The target is the IIB component of a bacterial lichenan-specific phosphotransferase system: MKILLVCAGGMSTSLVMKKIRAAFGEDEADWSVNADSVENLEQIIDDYDVVLLGPQIGYKKNQLLEMAKEKNKPLDVINSMDYGMGNGINILKQIKKMINK

Our starting binder is an antibody Fv: VH: QVHLVQSGAEVKKPGASVKVSCKASGYILAFSYFHWVRQAPGQRLEWMGWIIPFDGYARYSQKFQDRVTITRDTSASTAYMELSSLRSEDTAVYYCALLQHFSPDIPKVIWGQGTMVTVSS VL: DIVMTQSPDSLAVSLGERATINCKSSQNKKSSKLISKDLAWYQQKPGQPPKLLFYWVSTRASGVPDRFSGSGSGTDFTLTISSLQAEDVAVYYCHQDYLLLHTFGGGTKVEIK

The predicted pose of the binder on its target:
């Protein structure tokens, strides 16, 4: 499972990415999490299985979801409280719901 | 219920800097964008940049990136825009704004009252 | 940065007549529909900050009269006032959020003929 986090370009996404990786257990041993900016998304989305938007770009969800649906990629916005607190465990639960774990 | 109140008018000489403040009264989401937009007399609106209060990450238009700095003070619910190396063509009204018009849940746009900055010798 | 080109620069229209304002984005190479959805329209009256009229091309902001309509796709967008009223005298700006970079058009001044 290859996970893409999409951000506005700030450093807060790197922290959240580390927290998600730290929540990985044996079931996620071959999973990966990468972050990139929204400006690269259309070019790179095919390399990933699931897309998560940082809450700071959540206002673009409807546009980005339209593209993600055309490419059969699940896309949603990270829960803003979990993002702000760096709750990697809850964000991983959200990811598993998106892919029907 | 959110209001943006900007600092008062300023008169500056060429070569100086100006720092305009924008205080939010009411609740501001940590992941909102504080934008700065200026308008010279009789001219178009020009986007200068934005800052995200949550982590202080800012981005600037290419035109202004060498002279503008946008900062925030989360404890004071205040954003700042500083423009350096002022020239007469920098004479304008400077607005701060929350441009949430693209939010699927809350398409709300809020502008400050504007701050007139006059640059003259 | 993207350039937003409005036409005309000014427009004189009789009360009750149609006013048509055009906006063109320099972002013309994208096959993606994402860019066309990031277009907004603002109304600005003298001494006031801008007021949002439309976002996502054609979605009406709260309190905007039905005589206003927004349309367009790709790089070409239109704001129409079907029957001009006296309170519609203003400068109108298009605006695009392209990949978190923002650009306003040059504005169109609408006056009563």
């Amino acid at each position: 499972m290859k996970i893409l986090l999409v951000c506005a370009g700030g450093m807060s996404t790197s922290l959240v990415m580390k927290k998600i990786r730290a929540a990985f257990g044996e079931d996620e041993a071959d999973w990966s999490v990468n972050a990139d900016s929204v400006e690269n998304l259309e070019q790179i989305i095919d390399d990933y299985d699931v897309v998560l938007l940082g809450p700071q770009i959540g206002y673009k969800k409807n546009q980005l979801l339209e593209m993600a649906k055309e490419k059969n990629k699940p896309l949603d916005v990270i829960n803003s409280m979990d993002y702000g607190m760096g709750n990697g465990i809850n964000i991983l639960k959200q990811i598993k719901k998106m892919i029907n774990k | 219920q959110v209001h943006l109140v900007q600092s008062g008018a300023e008169v500056k000489k060429p070569g100086a800097s100006v720092k305009v403040s924008c205080k939010a009264s009411g609740y501001i989401l940590a992941f909102s964008y504080f934008h700065w937009v200026r308008q010279a007399p009789g001219q178009r609106l020009e986007w200068m940049g934005w800052i995200i209060p949550f982590d202080g990450y800012a981005r600037y238009s290419q035109k202004f990136q060498d002279r503008v700095t946008i900062t925030r003070d989360t404890s004071a619910s205040t954003a700042y825009m500083e423009l350096s190396s002022l020239r007469s063509e920098d004479t304008a009204v400077y607005y701060c704004a929350l441009l949430q018009h693209f939010s699927p849940d809350i398409p709300k746009v809020i502008w400050g009252q504007g701050t007139m900055v006059t640059v003259s010798s | 940065d993207i350039v937003m080109t409005q036409s005309p620069d000014s427009l004189a229209v009789s009360l009750g007549e149609r006013a048509t304002i055009n906006c063109k984005s320099s972002q013309n190479k994208k096959s993606s529909k994402l860019i066309s959805k990031d277009l907004a329209w603002y109304q600005q009256k003298p001494g006031q900050p801008p007021k949002l009229l439309f976002y996502w091309v054609s979605t009406r902001a709260s309190g905007v009269p039905d005589r206003f309509s927004g349309s367009g796709s790709g790089t070409d967008f239109t704001l129409t006032i079907s029957s001009l009223q006296a309170e519609d005298v203003a400068v109108y700006y298009c605006h695009q959020d392209y990949l978190l970079l923002h650009t306003f058009g040059g504005g169109t001044k609408v006056e009563i003929k």

Numbering runs sequentially along each chain. Binder residues carry VH or VL, and unlabelled residues belong to the target. All structures and binding effects here are model predictions, and experiments might show something different.

The site spans two target loops and the helices beside them. VH covers Ala8 to Ser12, Pro55 and Gln56, and a helical patch around Tyr83. VL meets Val38, Glu39 and the stretch from Lys60 to Met67. Both chains touch Tyr59. The starting design is our current lead, and each new design is made from whichever lead is current.

We begin with VL p.Ser32Gln/p.Lys33Arg in CDR-L1, where the serine grazes Glu42 and the lysine has no steady partner. Predicted binding is about the same, so the lead stays. VL Arg33 forms salt bridges with Glu42 and Glu70 and rests against Met67, but VL Leu34 loses its packing. The gains and losses may cancel.

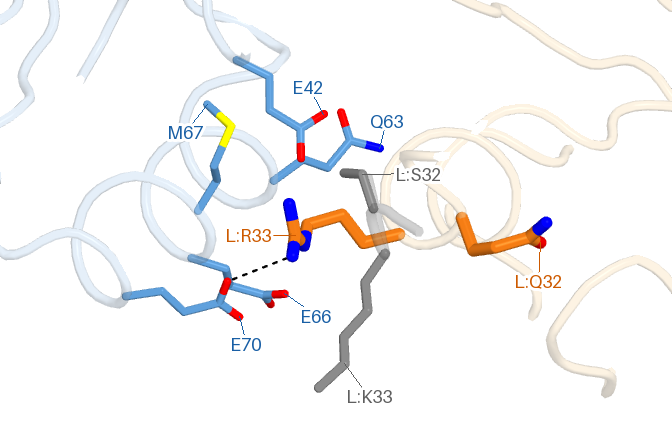
VL p.Ser32Gln/p.Lys33Arg near Glu42, Met67 and Glu70, with old side chains gray, new ones orange and target residues blue. Only one of the repeated predictions is pictured each time, with dashes for its possible hydrogen bonds; the text follows the consensus of the predictions, so the two can differ.

Next is VL p.Leu34Ile/p.Asp38Ala. The leucine lies against Gln63, Leu64 and Met67, while the aspartate pairs with Lys60 and hydrogen-bonds to Gln63. This design is predicted to bind much more weakly. It has no reliable modelled pose, and we cannot separate the reshaped hydrophobic side chain from the lost charge.

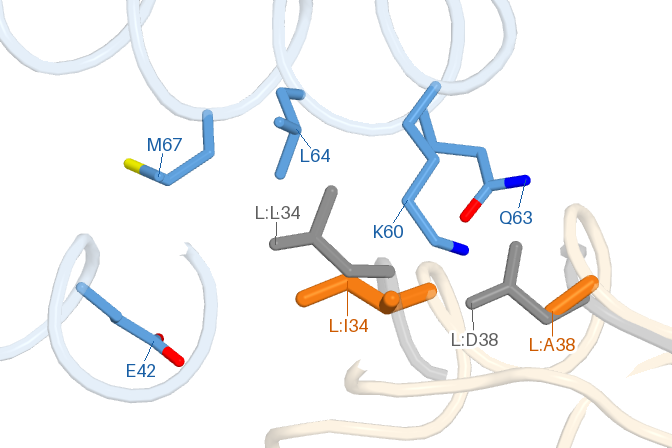
VL p.Leu34Ile/p.Asp38Ala beside Lys60, Gln63, Leu64 and Met67.

VH p.Arg59Leu replaces a CDR-H2 arginine that has no steady target contact in the current lead. The substitution is predicted to weaken binding greatly. The Fv can no longer be placed with confidence, which the starting contacts do not explain.

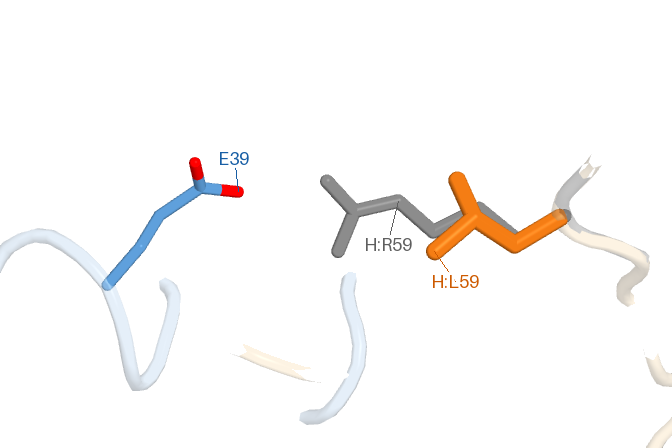
VH p.Arg59Leu near Glu39, overlaid on the earlier pose.

VH p.Tyr33Pro/p.Tyr57Phe changes two tyrosines. The first hydrogen-bonds to the Gln56 backbone and touches Gln56 and Tyr59; the second covers Ala8, Gly9 and Gly10. Much weaker binding is predicted, with no dependable pose. Proline removes an aromatic ring and may distort CDR-H1, though either substitution could contribute.

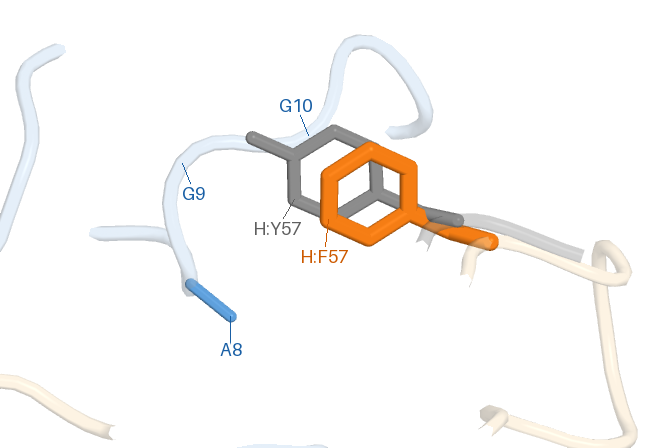
VH p.Tyr57Phe beside Ala8, Gly9 and Gly10.

In CDR-H3, VH p.Ser103Gly/p.Pro107Ile alters two residues without steady target contacts. The pair is predicted to strengthen binding, and this design becomes the current lead. VH Ile107 and VH His101 now press against Tyr59, and VH Gly103 brushes Gly58 and Tyr59. VH Pro104 also meets Lys61, and VL Lys33 pairs with Glu70. Plausibly, the more flexible loop settles around Tyr59 and buries its ring.

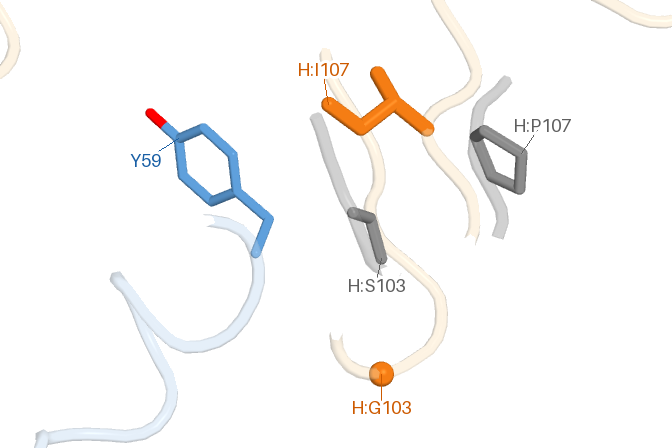
VH p.Ser103Gly/p.Pro107Ile at Tyr59, with the two binders superimposed.

Now consider VH p.Arg59Gln/VL p.Leu99Ala. In the current lead, the arginine forms a salt bridge with Glu39, and the leucine touches Val38 and Glu39. The design is predicted to bind far more weakly, and no convincing pose emerges. Removing both charge and nonpolar bulk may loosen this edge of the site.

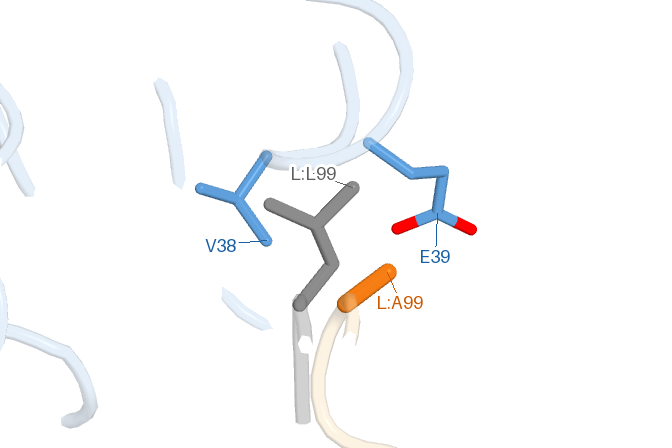
VL p.Leu99Ala beside Val38 and Glu39.

VH p.Pro104Glu/VL p.Asp38His replaces the proline against Lys61 and the aspartate paired with Lys60. Together they are predicted to weaken binding sharply, leaving the pose uncertain. Glutamate near a lysine looks attractive, but the proline may be shaping CDR-H3, or histidine may fit poorly beside Lys60.

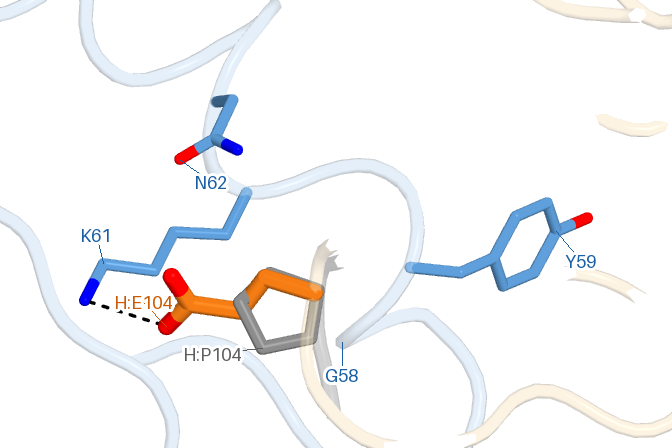
VH p.Pro104Glu with Gly58, Tyr59, Lys61 and Asn62.

With VH p.Phe31Glu/p.Tyr33His, we return to CDR-H1. The phenylalanine sits against Pro55, Gln56, Ser80 and Tyr83, and the tyrosine against Gln56 and Tyr59. This design is predicted to bind much more weakly. There is no trustworthy pose to inspect, but a charge against proline and tyrosine rings could be costly, as could the smaller ring at VH position 33.

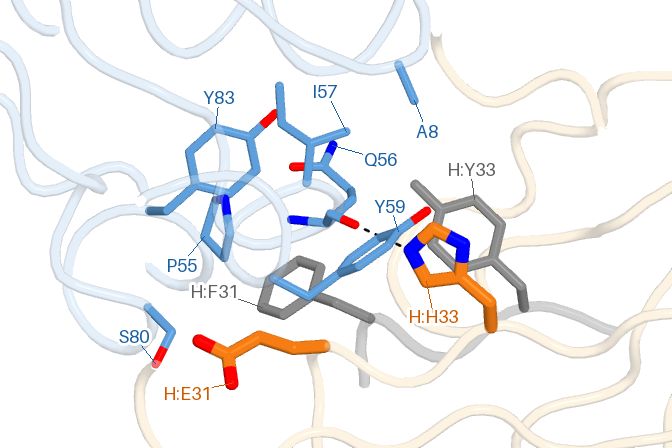
VH p.Phe31Glu/p.Tyr33His among Pro55, Gln56, Tyr59, Ser80 and Tyr83.

VH p.Pro53Val/VL p.Asp38Thr changes a CDR-H2 proline with no steady contact and, again, the aspartate paired with Lys60. The design is predicted to bind more tightly, and both substitutions carry forward. VH Val53 has no steady partner either, VL Thr38 only skims Lys60 and Gln63, and VL Asp97 loses its hydrogen bond to Tyr59. The contacts do not explain the gain, but this particular salt bridge appears dispensable.

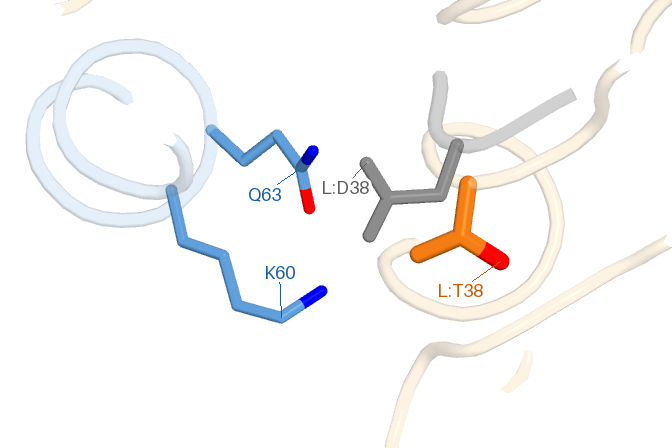
VL p.Asp38Thr beside Lys60 and Gln63.

In VH p.Phe31Leu/VL p.Ser31Arg, we replace the ring spanning Pro55 and Tyr83 and a serine that grazes Glu42. Predicted binding is far weaker. VH Leu31 keeps Pro55 and Gln56 but misses Ser80 and Tyr83, and VH Phe54 loses Tyr83 and Gly84. VL Arg31 only brushes Glu42 and Gln43. Leucine may be too short to hold the helical patch.

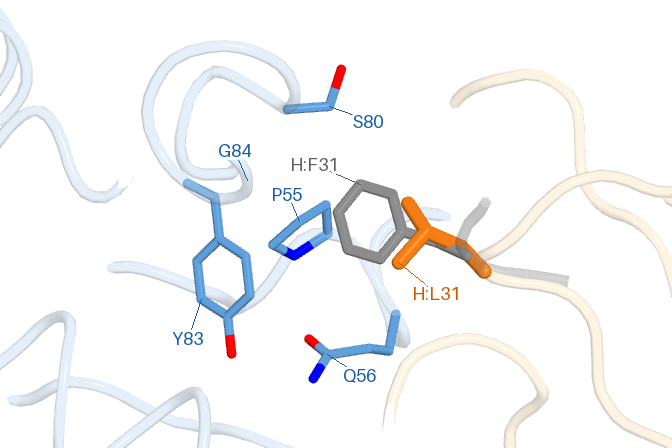
VH p.Phe31Leu with Pro55, Gln56, Ser80 and Tyr83.

VH p.Phe31Trp/VL p.Asp97Trp changes that same ring and a CDR-L3 aspartate that holds Lys60 by a salt bridge and a backbone hydrogen bond. The combination is predicted to weaken binding greatly, and the Fv finds no reliable placement. Two bulky indoles may crowd the interface, while Lys60 loses its remaining acidic partner.

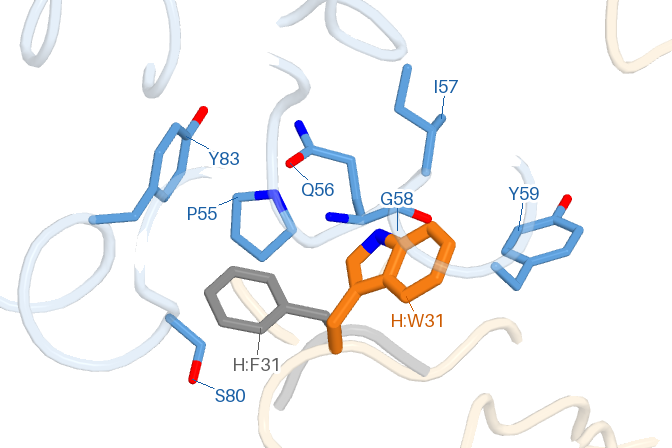
VH p.Phe31Trp near Pro55, Gln56 and Tyr83, overlaid on the earlier pose.

VH p.Phe31Val/VL p.Leu34Phe again replaces the ring on the Tyr83 patch, along with a leucine now only lightly touching Gln63 and Leu64. The design is predicted to bind far more weakly. VL Phe34 reaches Met67, but VH Val31 touches only Pro55 and Gln56, and CDR-H2 loses some packing at Ala8 and Ser12. As with leucine, short reach is a plausible cause.

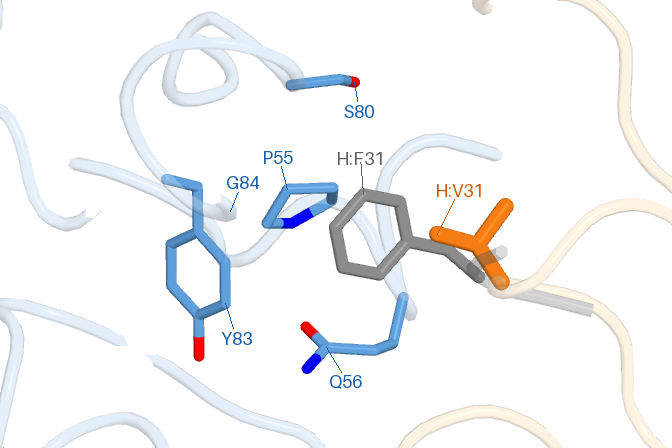
VH p.Phe31Val with Pro55, Gln56, Ser80 and Tyr83.

Next, VH p.Tyr33Phe/VL p.Ser31Tyr takes the hydroxyl from the tyrosine on Gln56 and Tyr59 and enlarges the serine near Glu42. This is predicted to weaken binding. VH Phe33 still lies against Gln56 but loses the backbone hydrogen bond and the Tyr59 contact, while VL Tyr31 merely grazes Glu42. The hydroxyl probably helps anchor the ring, although it is not changed alone.

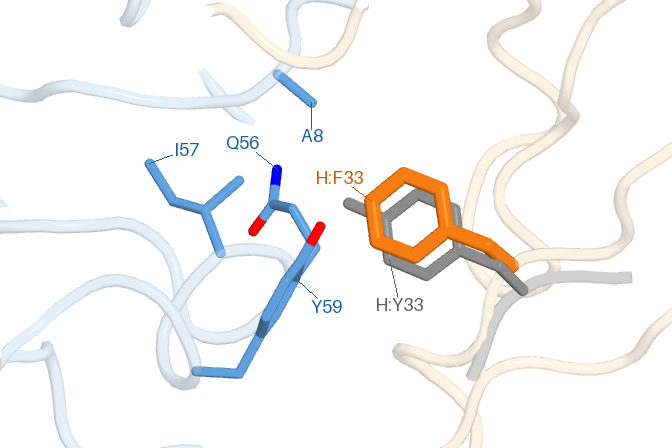
VH p.Tyr33Phe beside Gln56, Ile57 and Tyr59.

VH p.Phe31Trp/VL p.Trp56Gln changes the phenylalanine on the Tyr83 patch and a CDR-L2 tryptophan that skims Tyr59 and Gln63. The design is predicted to bind more weakly. VL Gln56 hydrogen-bonds to the Tyr59 backbone, and VL Asp97 regains its bond to Tyr59. However, VH Trp31 misses Ser80, and CDR-H2 loses packing at Ala8, Ser12 and Tyr83. The larger ring may displace the neighbouring loop.

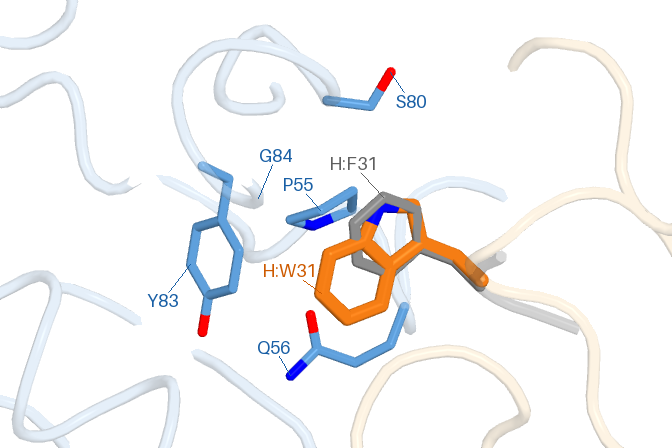
VH p.Phe31Trp with Pro55, Gln56, Ser80 and Tyr83.

VL p.Ser31Lys changes only the serine at the fringe of Glu42. Predicted binding is essentially unchanged, and we keep the current lead. The lysine finds no steady partner, perhaps because it remains in solvent.

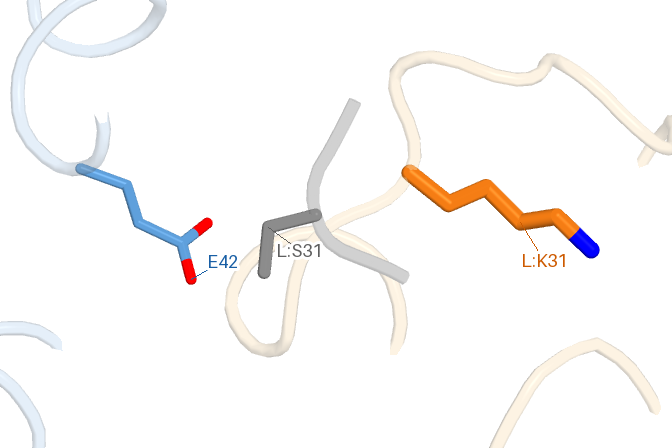
VL p.Ser31Lys near Glu42.

VH p.Leu99Phe replaces a CDR-H3 leucine with no steady target contact. It is predicted to strengthen binding and joins the current lead. VH Phe99 reaches Tyr59, and the hydrogen bond from VL Asp97 to Tyr59 returns. Here we can credit a single substitution, whose ring probably fills space that leucine leaves open.

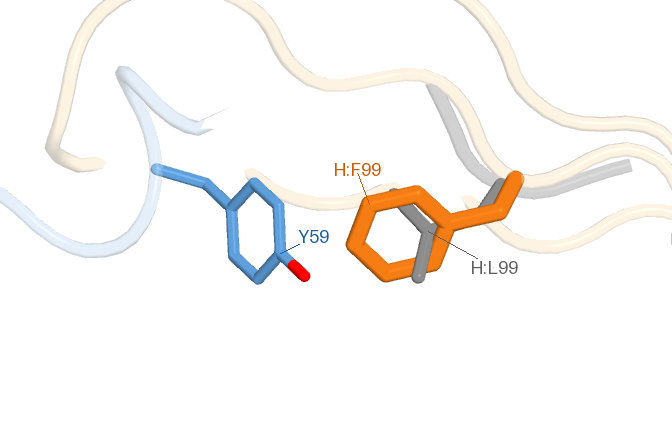
VH p.Leu99Phe beside Tyr59.

VH p.Phe31Tyr/VL p.Thr38Asp adds a hydroxyl to the ring on the Tyr83 patch and restores aspartate where threonine skims Lys60 and Gln63. The design is predicted to bind more tightly and becomes the current lead. VH Tyr31 keeps the phenylalanine's contacts and hydrogen-bonds to the backbones of Ser80 and Gly84. VL Asp38 pairs with Lys60 and touches Tyr59, though VL Leu34 leaves Gln63 and VL Asp97 loses its backbone hydrogen bond with Lys60. Either substitution, or both, could supply the gain.

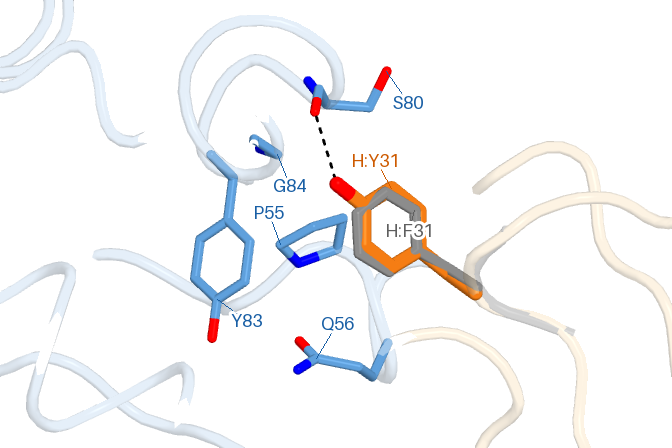
VH p.Phe31Tyr with Pro55, Gln56, Ser80, Tyr83 and Gly84.

That design is the best overall, with a confidently modelled interface, and is predicted to bind far more tightly than the start. It carries VH p.Phe31Tyr/p.Pro53Val/p.Leu99Phe/p.Ser103Gly/p.Pro107Ile, while VL is back to its original sequence: VH: QVHLVQSGAEVKKPGASVKVSCKASGYILAYSYFHWVRQAPGQRLEWMGWIIVFDGYARYSQKFQDRVTITRDTSASTAYMELSSLRSEDTAVYYCALFQHFGPDIIKVIWGQGTMVTVSS VL: DIVMTQSPDSLAVSLGERATINCKSSQNKKSSKLISKDLAWYQQKPGQPPKLLFYWVSTRASGVPDRFSGSGSGTDFTLTISSLQAEDVAVYYCHQDYLLLHTFGGGTKVEIK

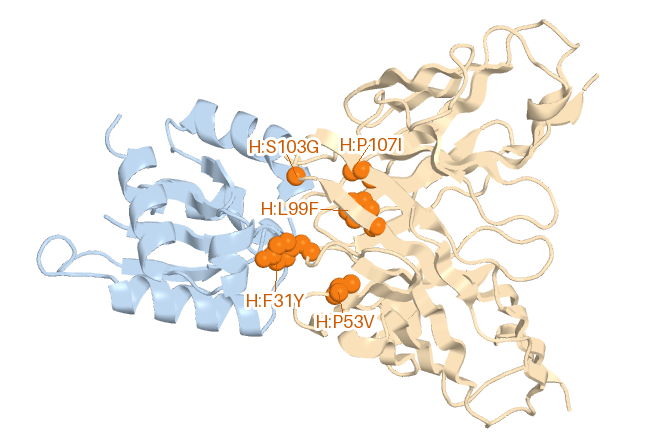
The final complex, with the target pale blue, the binder pale orange and side chains that differ from the start as orange spheres.

So what does this target want? The predictions favor enclosing Tyr59 with aromatic and hydrophobic side chains, including VH Phe99, VH Ile107 and VL Trp56. They favor tyrosine at VH positions 31 and 33, where the ring packs and the hydroxyl can reach target backbone. VH Phe54, VH Asp55 and VH Tyr57 cover Ala8 to Ser12, and VL Leu99 and VL Leu100 cover Val38, although none is varied alone. Opposite charges complete the interface: VH Arg59 faces Glu39, while VL Asp97 and the more replaceable VL Asp38 face Lys60.

The predictions argue against replacing VH Arg59. With the caution that these come from paired substitutions, they also disfavor aliphatic, acidic or oversized residues at VH position 31 and any of the tested replacements for VH Tyr33. Placing different or extra positive side chains in CDR-L1 near Glu42 brings no predicted benefit.